# Side-chain substitutions in a minibinder against the CapF C-terminal domain protein

The target was the capsular polysaccharide assembling protein CapF C-terminal domain-containing protein from Planctomycetota, possibly a single domain of it: MKKASEEPRVIRVHDPLQTWRDGRGWGTNPLKMTGDAEFAPGSLHVVSLKPGAVRGNHHHPDSMEWMLVCDGPAELAWMPVGETEIVRELIAADDPALFRIPPATGHAIRNLATHDITVVSFSNAREPAQVRCVPPLIAGQ

The starting design was a 73-residue minibinder: MVKVKKVGKGKYLVVFEDKPYGALIAEGRVFVYKTKELVRRYTERLSSSEVPEEVKEALREVARKLGVEVTIP

Folding the sequences together gives this model.
């Protein structure tokens, strides 16, 4: 039975992202964008990336991840387990993006900006298992 | 002959000699990638020496029309 996994692809949700935006900045509620009205996250984490930094280079074999990239320019690289070609998604400056990352999909994010960016991720799992991508999808720090 | 199409915010598809290139222009910089025809599906970032001069010039012209200064080595 191979349904949504017959397209085990990273999807940019609501492009452009639905935001509340005015002279003070923007906001969004990504928990309302999972496509499941009864979705309840098991976990959430927030990380920052300094200019040039890379995070990720892993996959979660049994859980879904939603990754909110709060600013760009940034590069998301992804590759489903068992495939050989890395796909890269580019995030423009001041264009926050939400990505839905299926299970068993290697992913990594690089800050291409000259300033820190923040990434907020949540999952259906309480403690998503992690498997390191070897080789990494994006090399370096 | 170089053809340029805007395919998203700061994002451009450039075709030269029937080869497509994906580009992001942001913060006075340009990032160029190989692409497989999909607007947001790039495969490999290209170094300056891997990008044809004609593609670089097209991107400099895009930046000029946007009123932004860019560095493309």
């Amino acid at each position: 039975m191979k349904k949504a996994s017959e397209e085990p692809r990273v999807i940019r949700v609501h492009d452009p992202l639905q935001t509340w935006r005015d002279g003070r900045g923007w906001g969004t509620n990504p928990l309302k964008m999972t496509g499941d009205a009864e979705f309840a996250p098991g976990s959430l984490h927030v990380v920052s990336l300094k200019p040039g930094a890379v995070r990720g280079n892993h996959h979660h074999p049994d859980s879904m991840e939603w990754m909110l990239v709060c600013d760009g320019p940034a590069e998301l690289a992804w590759m489903p387990v068992g495939e050989t070609e890395i796909v890269r998604e580019l995030i423009a400056a001041d264009d926050p993006a939400l990505f839905r990352i299926p299970p068993a999909t290697g992913h990594a994010i690089r800050n291409l900006a000259t300033h820190d960016i923040t990434v907020v991720s949540f999952s259906n799992a309480r403690e998503p298992a992690q498997v390191r991508c070897v080789p990494p999808l994006i090399a370096g720090q | 002959m170089v053809k340029v199409k805007k395919v998203g915010k700061g994002k451009y598809l450039v075709v030269f000699e029937d080869k497509p290139y994906g580009a992001l222009i942001a913060e006075g910089r340009v990032f160029v990638y190989k692409t497989k025809e999909l607007v947001r599906r790039y495969t490999e970032r290209l170094s300056s020496s891997e990008v044809p001069e004609e593609v670089k010039e097209a991107l400099r012209e895009v930046a000029r029309k946007l009123g932004v200064e860019v560095t493309i080595p």

The site centered on the target's Val87–Ile91 strand, with Pro73, Glu75 and the Leu112–His115 loop alongside. All structures and binding outcomes here came from computational prediction, not measurement. Each design was made from and compared with the parent, the best design up to that point.

## Design 1: Leu24Ile, Tyr33Met, Tyr42His

Binder Leu24 packed against target Pro73, Leu90 and Ala92. Binder Tyr33 hydrogen-bonded to target Glu75 and lay against Arg88 and Leu90, while binder Tyr42 paired backbones with Arg88 and touched Leu90.

The triple variant was a poorer predicted binder and was dropped. Ile24 lost target Pro73, Met33 kept only Leu90, and His42 kept only the backbone bond. The thinner interface probably explained the result, though no single substitution could be blamed.

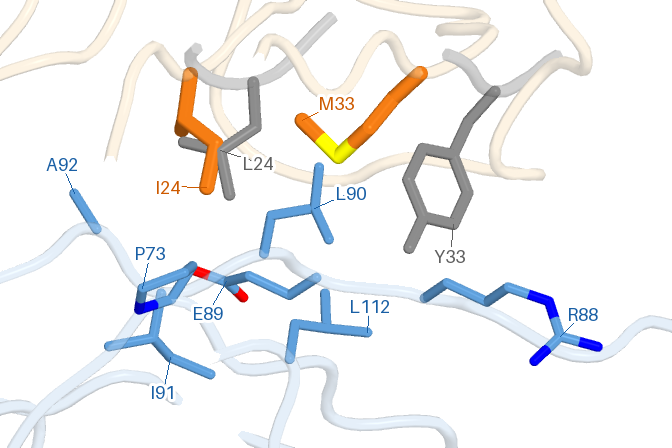
Leu24Ile and Tyr33Met near target Pro73, Arg88, Leu90 and Ala92, with old side chains gray, new ones orange and target residues blue. Each close-up shows one of several predicted models, with close polar atoms joined by dashes; the description keeps to bonds found in a majority of the models.

## Design 2: Glu37Tyr

Glu37, in a binder loop, had no steady target contact. Tyrosine there made a better predicted binder, which became the parent. The ring only grazed target Glu85 and Val87, so removing a negative charge near Glu85 may have mattered as much as added contact.

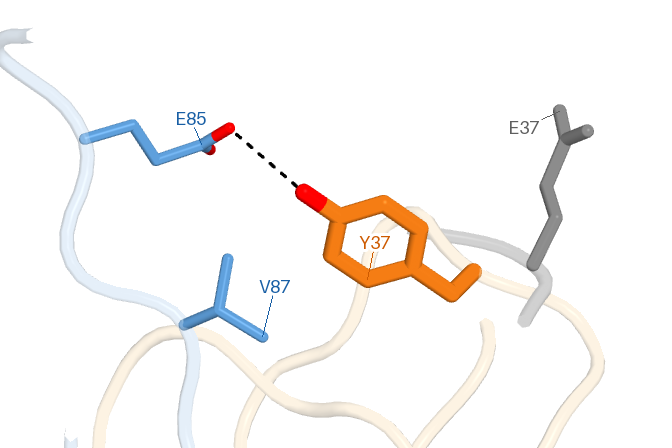
Glu37Tyr beside target Glu85 and Val87.

## Design 3: Val30Ala

Val30, in the binder's fourth strand, also lacked steady contact. This design was a better predicted binder and was carried forward. Ala30 stayed clear of the target, but binder Glu27 gained packing against target Thr114, suggesting an indirect effect on the neighboring loop.

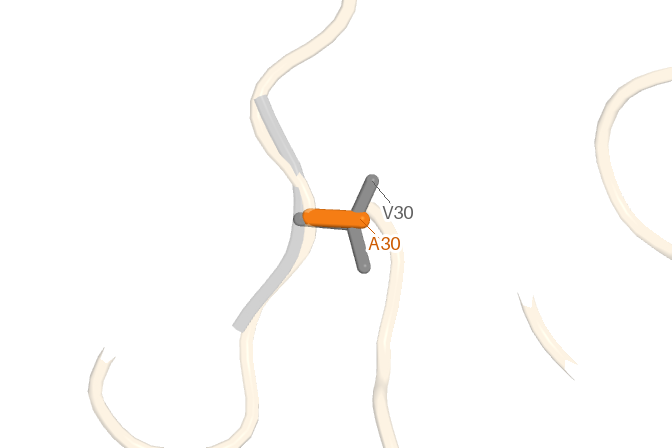
Val30Ala, with no target residue close enough to draw.

## Design 4: Lys11Arg, Phe31Met, Glu44Tyr

Binder Lys11 sat near target Arg12, packed on Leu90 and hydrogen-bonded to its backbone. Binder Phe31 covered target Pro73 and Leu112, and binder Glu44 brushed Arg88.

The result was a much poorer predicted binder, so the parent stayed. Arg11 gained a salt bridge to target Asp15 but lost the backbone bond, Met31 lost Pro73, and Tyr44 still only brushed Arg88. The new charge pair apparently could not offset the losses.

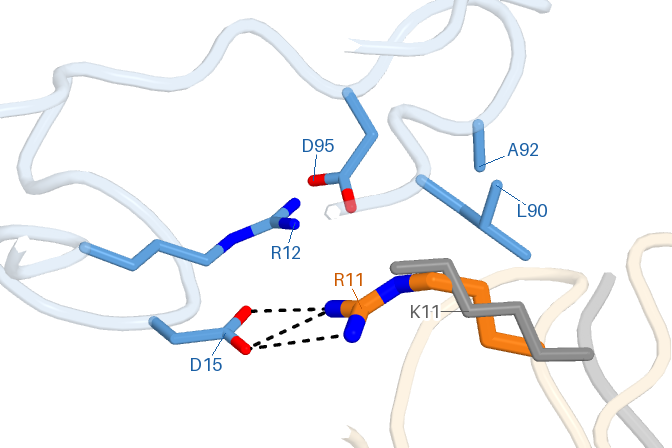
Lys11Arg among target Arg12, Asp15 and Leu90.

## Design 5: Tyr42Met

In this parent, binder Tyr42 packed against target Arg88 and Leu90 and paired backbones with Arg88. Methionine gave a comparable predicted binder and was not adopted here. It preserved all those contacts, suggesting that a flexible nonpolar chain could stand in for the ring.

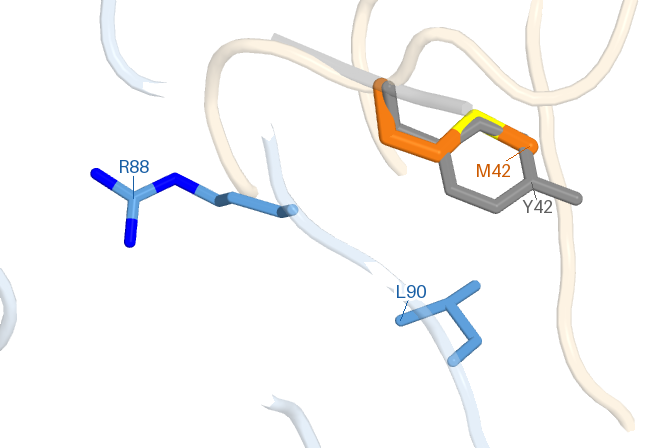
Tyr42Met against target Arg88 and Leu90.

## Design 6: Arg40Gly, Tyr42Met, Pro73Val

Binder Arg40 formed a salt bridge with target Asp15, and binder Tyr42 lay against Arg88 and Leu90. The binder's own Pro73, its last residue, had no steady contact.

Together the substitutions produced a better predicted binder, and all three were kept. Gly40 gave up the salt bridge, Met42 retained tyrosine's contacts, and Val73 made none, so the contacts did not explain the gain. Because Tyr42Met alone had been neutral, the benefit probably involved at least one of the others, perhaps through glycine's backbone freedom.

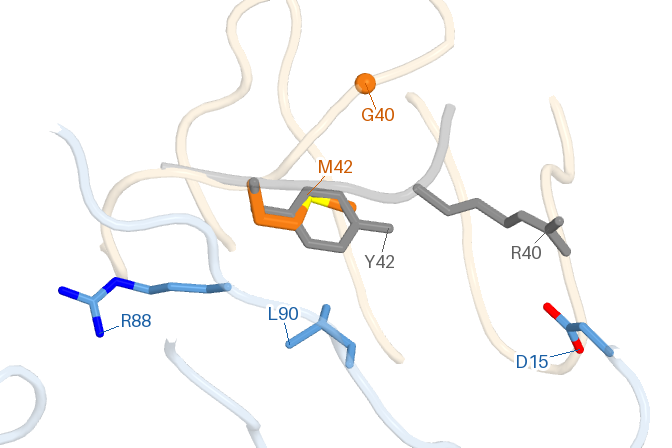
Tyr42Met and Arg40Gly near target Asp15, Arg88 and Leu90.

## Design 7: Leu24Trp

Leu24, in the binder's third strand, rested on the nonpolar patch of target Pro73, Leu90 and Ala92. With tryptophan the design was a far poorer predicted binder and was discarded. The complex could not be placed reliably, plausibly because the broad, rigid indole needed more room than was available.

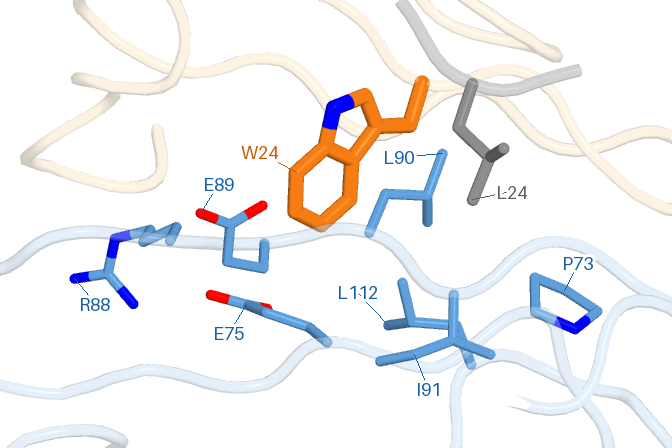
Leu24Trp near target Pro73, Leu90, Ile91 and Leu112.

## Design 8: Tyr33Phe

Tyr33, in the binder's fourth strand, packed against target Glu75, Arg88 and Leu90 and hydrogen-bonded to Glu75. Removing its hydroxyl left a much poorer predicted binder, which was set aside. No dependable binding arrangement emerged. Since the ring was unchanged, the bond to Glu75 was the likely missing piece.

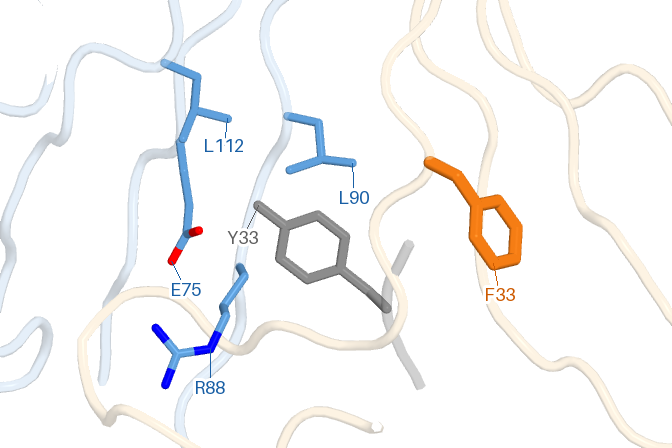
Tyr33Phe overlaid on the parent's pose, near target Glu75, Arg88 and Leu90.

## Design 9: Tyr33Leu

Leucine next replaced the same tyrosine, the partner of target Glu75, Arg88 and Leu90. It yielded a poorer predicted binder, and the parent stood. Leu33 still packed on Arg88 and Leu90 but lost Glu75, again pointing to the hydroxyl. Binder Arg45 formed a salt bridge with Glu75, which may have made the setback milder than with phenylalanine.

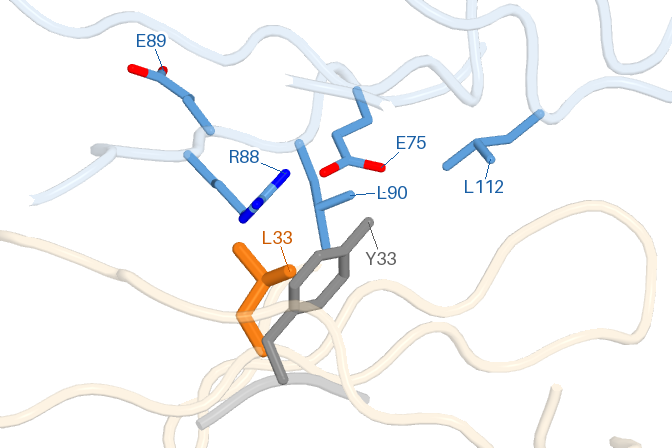
Tyr33Leu near target Glu75, Arg88 and Leu90.

## Design 10: Leu24Met

Binder Leu24, on target Pro73, Leu90 and Ala92, was exchanged for methionine. The design was neither a better nor a poorer predicted binder, so leucine remained. Met24 kept all three contacts and added target Ile91. A slender, flexible chain seemed to fit where tryptophan had not, although the extra contact brought no clear benefit.

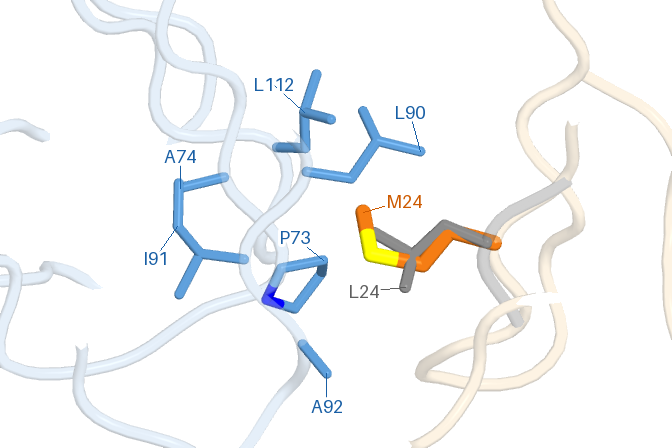
Leu24Met among target Pro73, Leu90, Ile91 and Ala92.

## Design 11: Lys9Glu, Glu27Ile, Lys36Gln

Binder Lys9 touched target Ala92 and Asp95 and bonded to the Asp94 backbone. Binder Glu27 packed on target Pro73 and Ala113 and hydrogen-bonded to His115 and the Thr114 backbone. Binder Lys36 formed a salt bridge with target Glu85.

This combination was a far poorer predicted binder and went no further. Its position on the target was uncertain. Placing an acid beside two aspartates, removing Glu27's hydrogen-bonding group and neutralizing Lys36 could each have contributed.

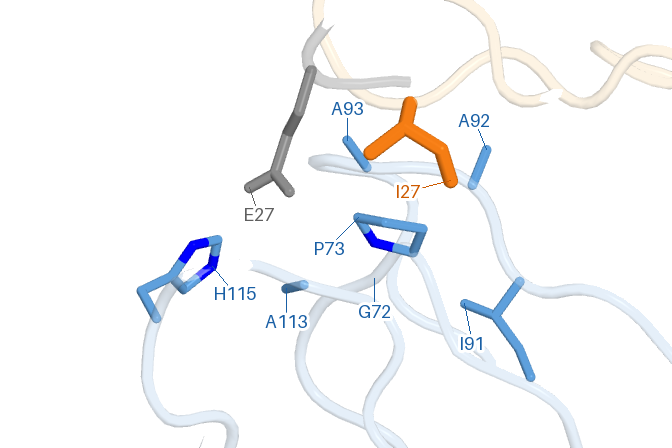
Glu27Ile overlaid on the parent's pose, near target Pro73, Ala113 and His115.

## Design 12: Arg29Lys, Lys36Ala, Glu44Met

Binder Arg29 hydrogen-bonded to the backbone of target Leu112, binder Lys36 paired with Glu85, and binder Glu44 lightly touched Arg88.

A much poorer predicted binder resulted, and none of these was kept. Lys29, Ala36 and Met44 only skimmed target Thr114, Glu85 and Arg88, respectively. Losing the backbone bond and the salt bridge was the likely cause, though their shares could not be separated.

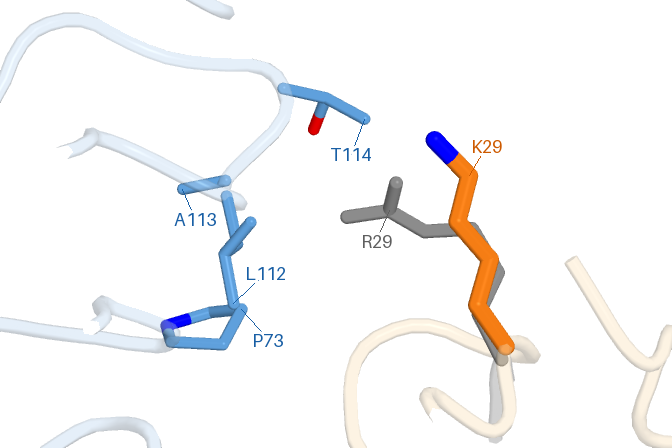
Arg29Lys near target Pro73, Leu112, Ala113 and Thr114.

## Design 13: Arg41Tyr

Arg41, in a binder loop, packed on target Val87 and lay near the like-charged target Arg9. The tyrosine variant was about as good a predicted binder as the parent, which was retained. Tyr41 kept the Val87 contact and removed the charge clash, suggesting that the repulsion had cost little.

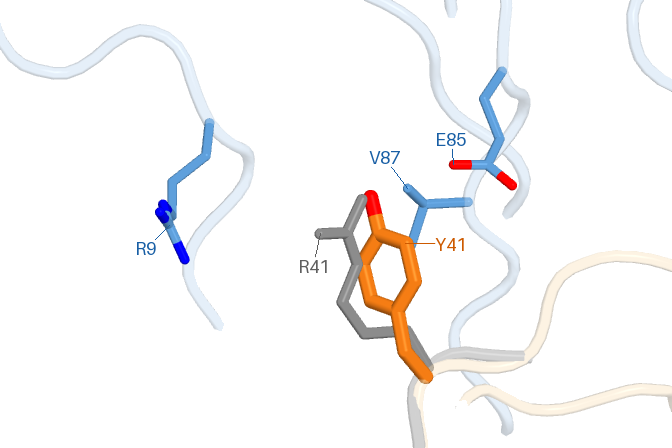
Arg41Tyr near target Arg9, Glu85 and Val87.

## Design 14: Glu27Leu

Binder Glu27 lay against target Pro73 and Ala113, with hydrogen bonds to His115 and the Thr114 backbone. Leucine alone made this a far poorer predicted binder, and it was dropped. As with Design 11, which had isoleucine here, no trustworthy complex was obtained. Neither side chain can accept hydrogen bonds, which this target loop probably required.

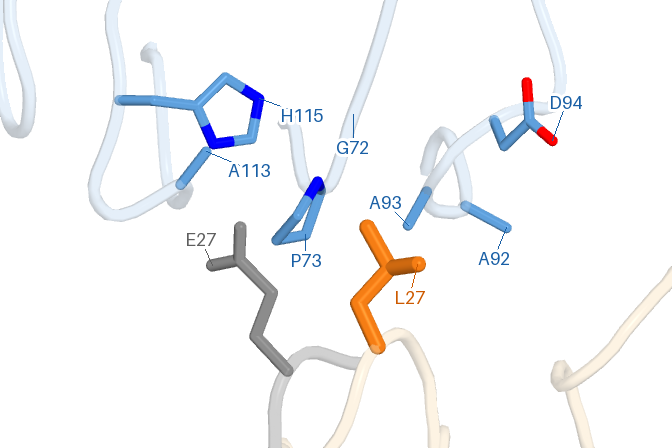
Glu27Leu overlaid on the parent's pose, near target Pro73, Ala113 and His115.

## Design 15: Phe31Met

Phe31, in the binder's fourth strand, covered target Pro73 and Leu112. On its own, methionine gave a much poorer predicted binder and was not kept. The binder shifted, leaving Met31 without steady contact. A flat ring probably bridged the two nonpolar residues better, and this substitution may have accounted for much of Design 4's decline.

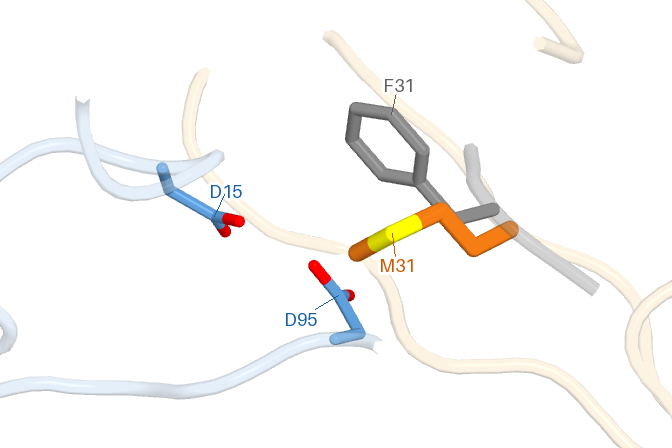
Phe31Met with the parent overlaid on the variant's pose, near target Asp15 and Asp95.

## Design 16: Arg45Tyr

Arg45, in the binder's fifth strand, made only glancing contact with target Arg88 and Leu112. The substitution produced a far poorer predicted binder, leaving the parent in place. Tyr45 hydrogen-bonded to target Glu75 and packed on it and Leu90, while binder Tyr33 lost both Glu75 and Arg88. The new tyrosine apparently displaced a more useful one.

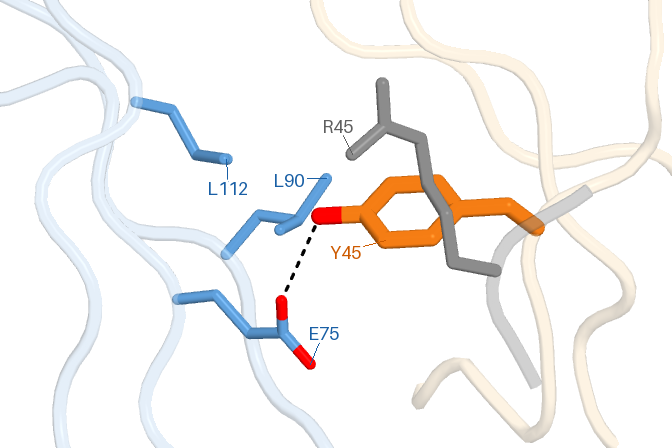
Arg45Tyr near target Glu75, Leu90 and Leu112.

## The resulting binder

Design 6 was the best overall, carrying Val30Ala, Glu37Tyr, Arg40Gly, Tyr42Met and Pro73Val: MVKVKKVGKGKYLVVFEDKPYGALIAEGRAFVYKTKYLVGRMTERLSSSEVPEEVKEALREVARKLGVEVTIV

It was a far better predicted binder than the starting design, with a confidently modelled interface.

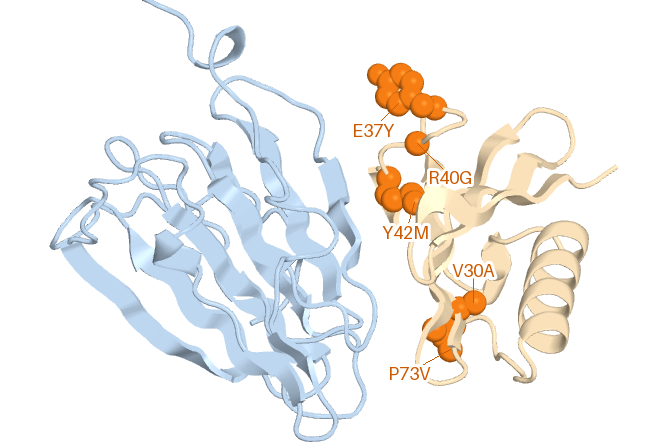
The final complex, with the target pale blue, the binder pale orange and side chains that differ from the start as orange spheres.

## What this target wants from a binder

The predictions favored a nonpolar center bordered by specific hydrogen bonds. Binder position 24 suited leucine or methionine over target Pro73, Leu90 and Ala92, and position 31 suited phenylalanine across Pro73 and Leu112. Binder Tyr33 appeared to need its hydroxyl for target Glu75, and binder Glu27 its carboxylate for the Thr114–His115 loop. Binder residues 42 and 43 held target Arg88 through backbone bonds, with tyrosine or methionine acceptable at 42.

Binder Lys9, Lys11, Arg29 and Lys36 seemed worth keeping, although they were changed only in combinations. The predicted gains came from the margins, with tyrosine at 37, alanine at 30 and the grouped changes at 40, 42 and 73. The predictions disfavored tryptophan at 24, methionine at 31, aliphatic residues at 27, loss of the hydroxyl at 33, and a tyrosine at 45 competing for target Glu75.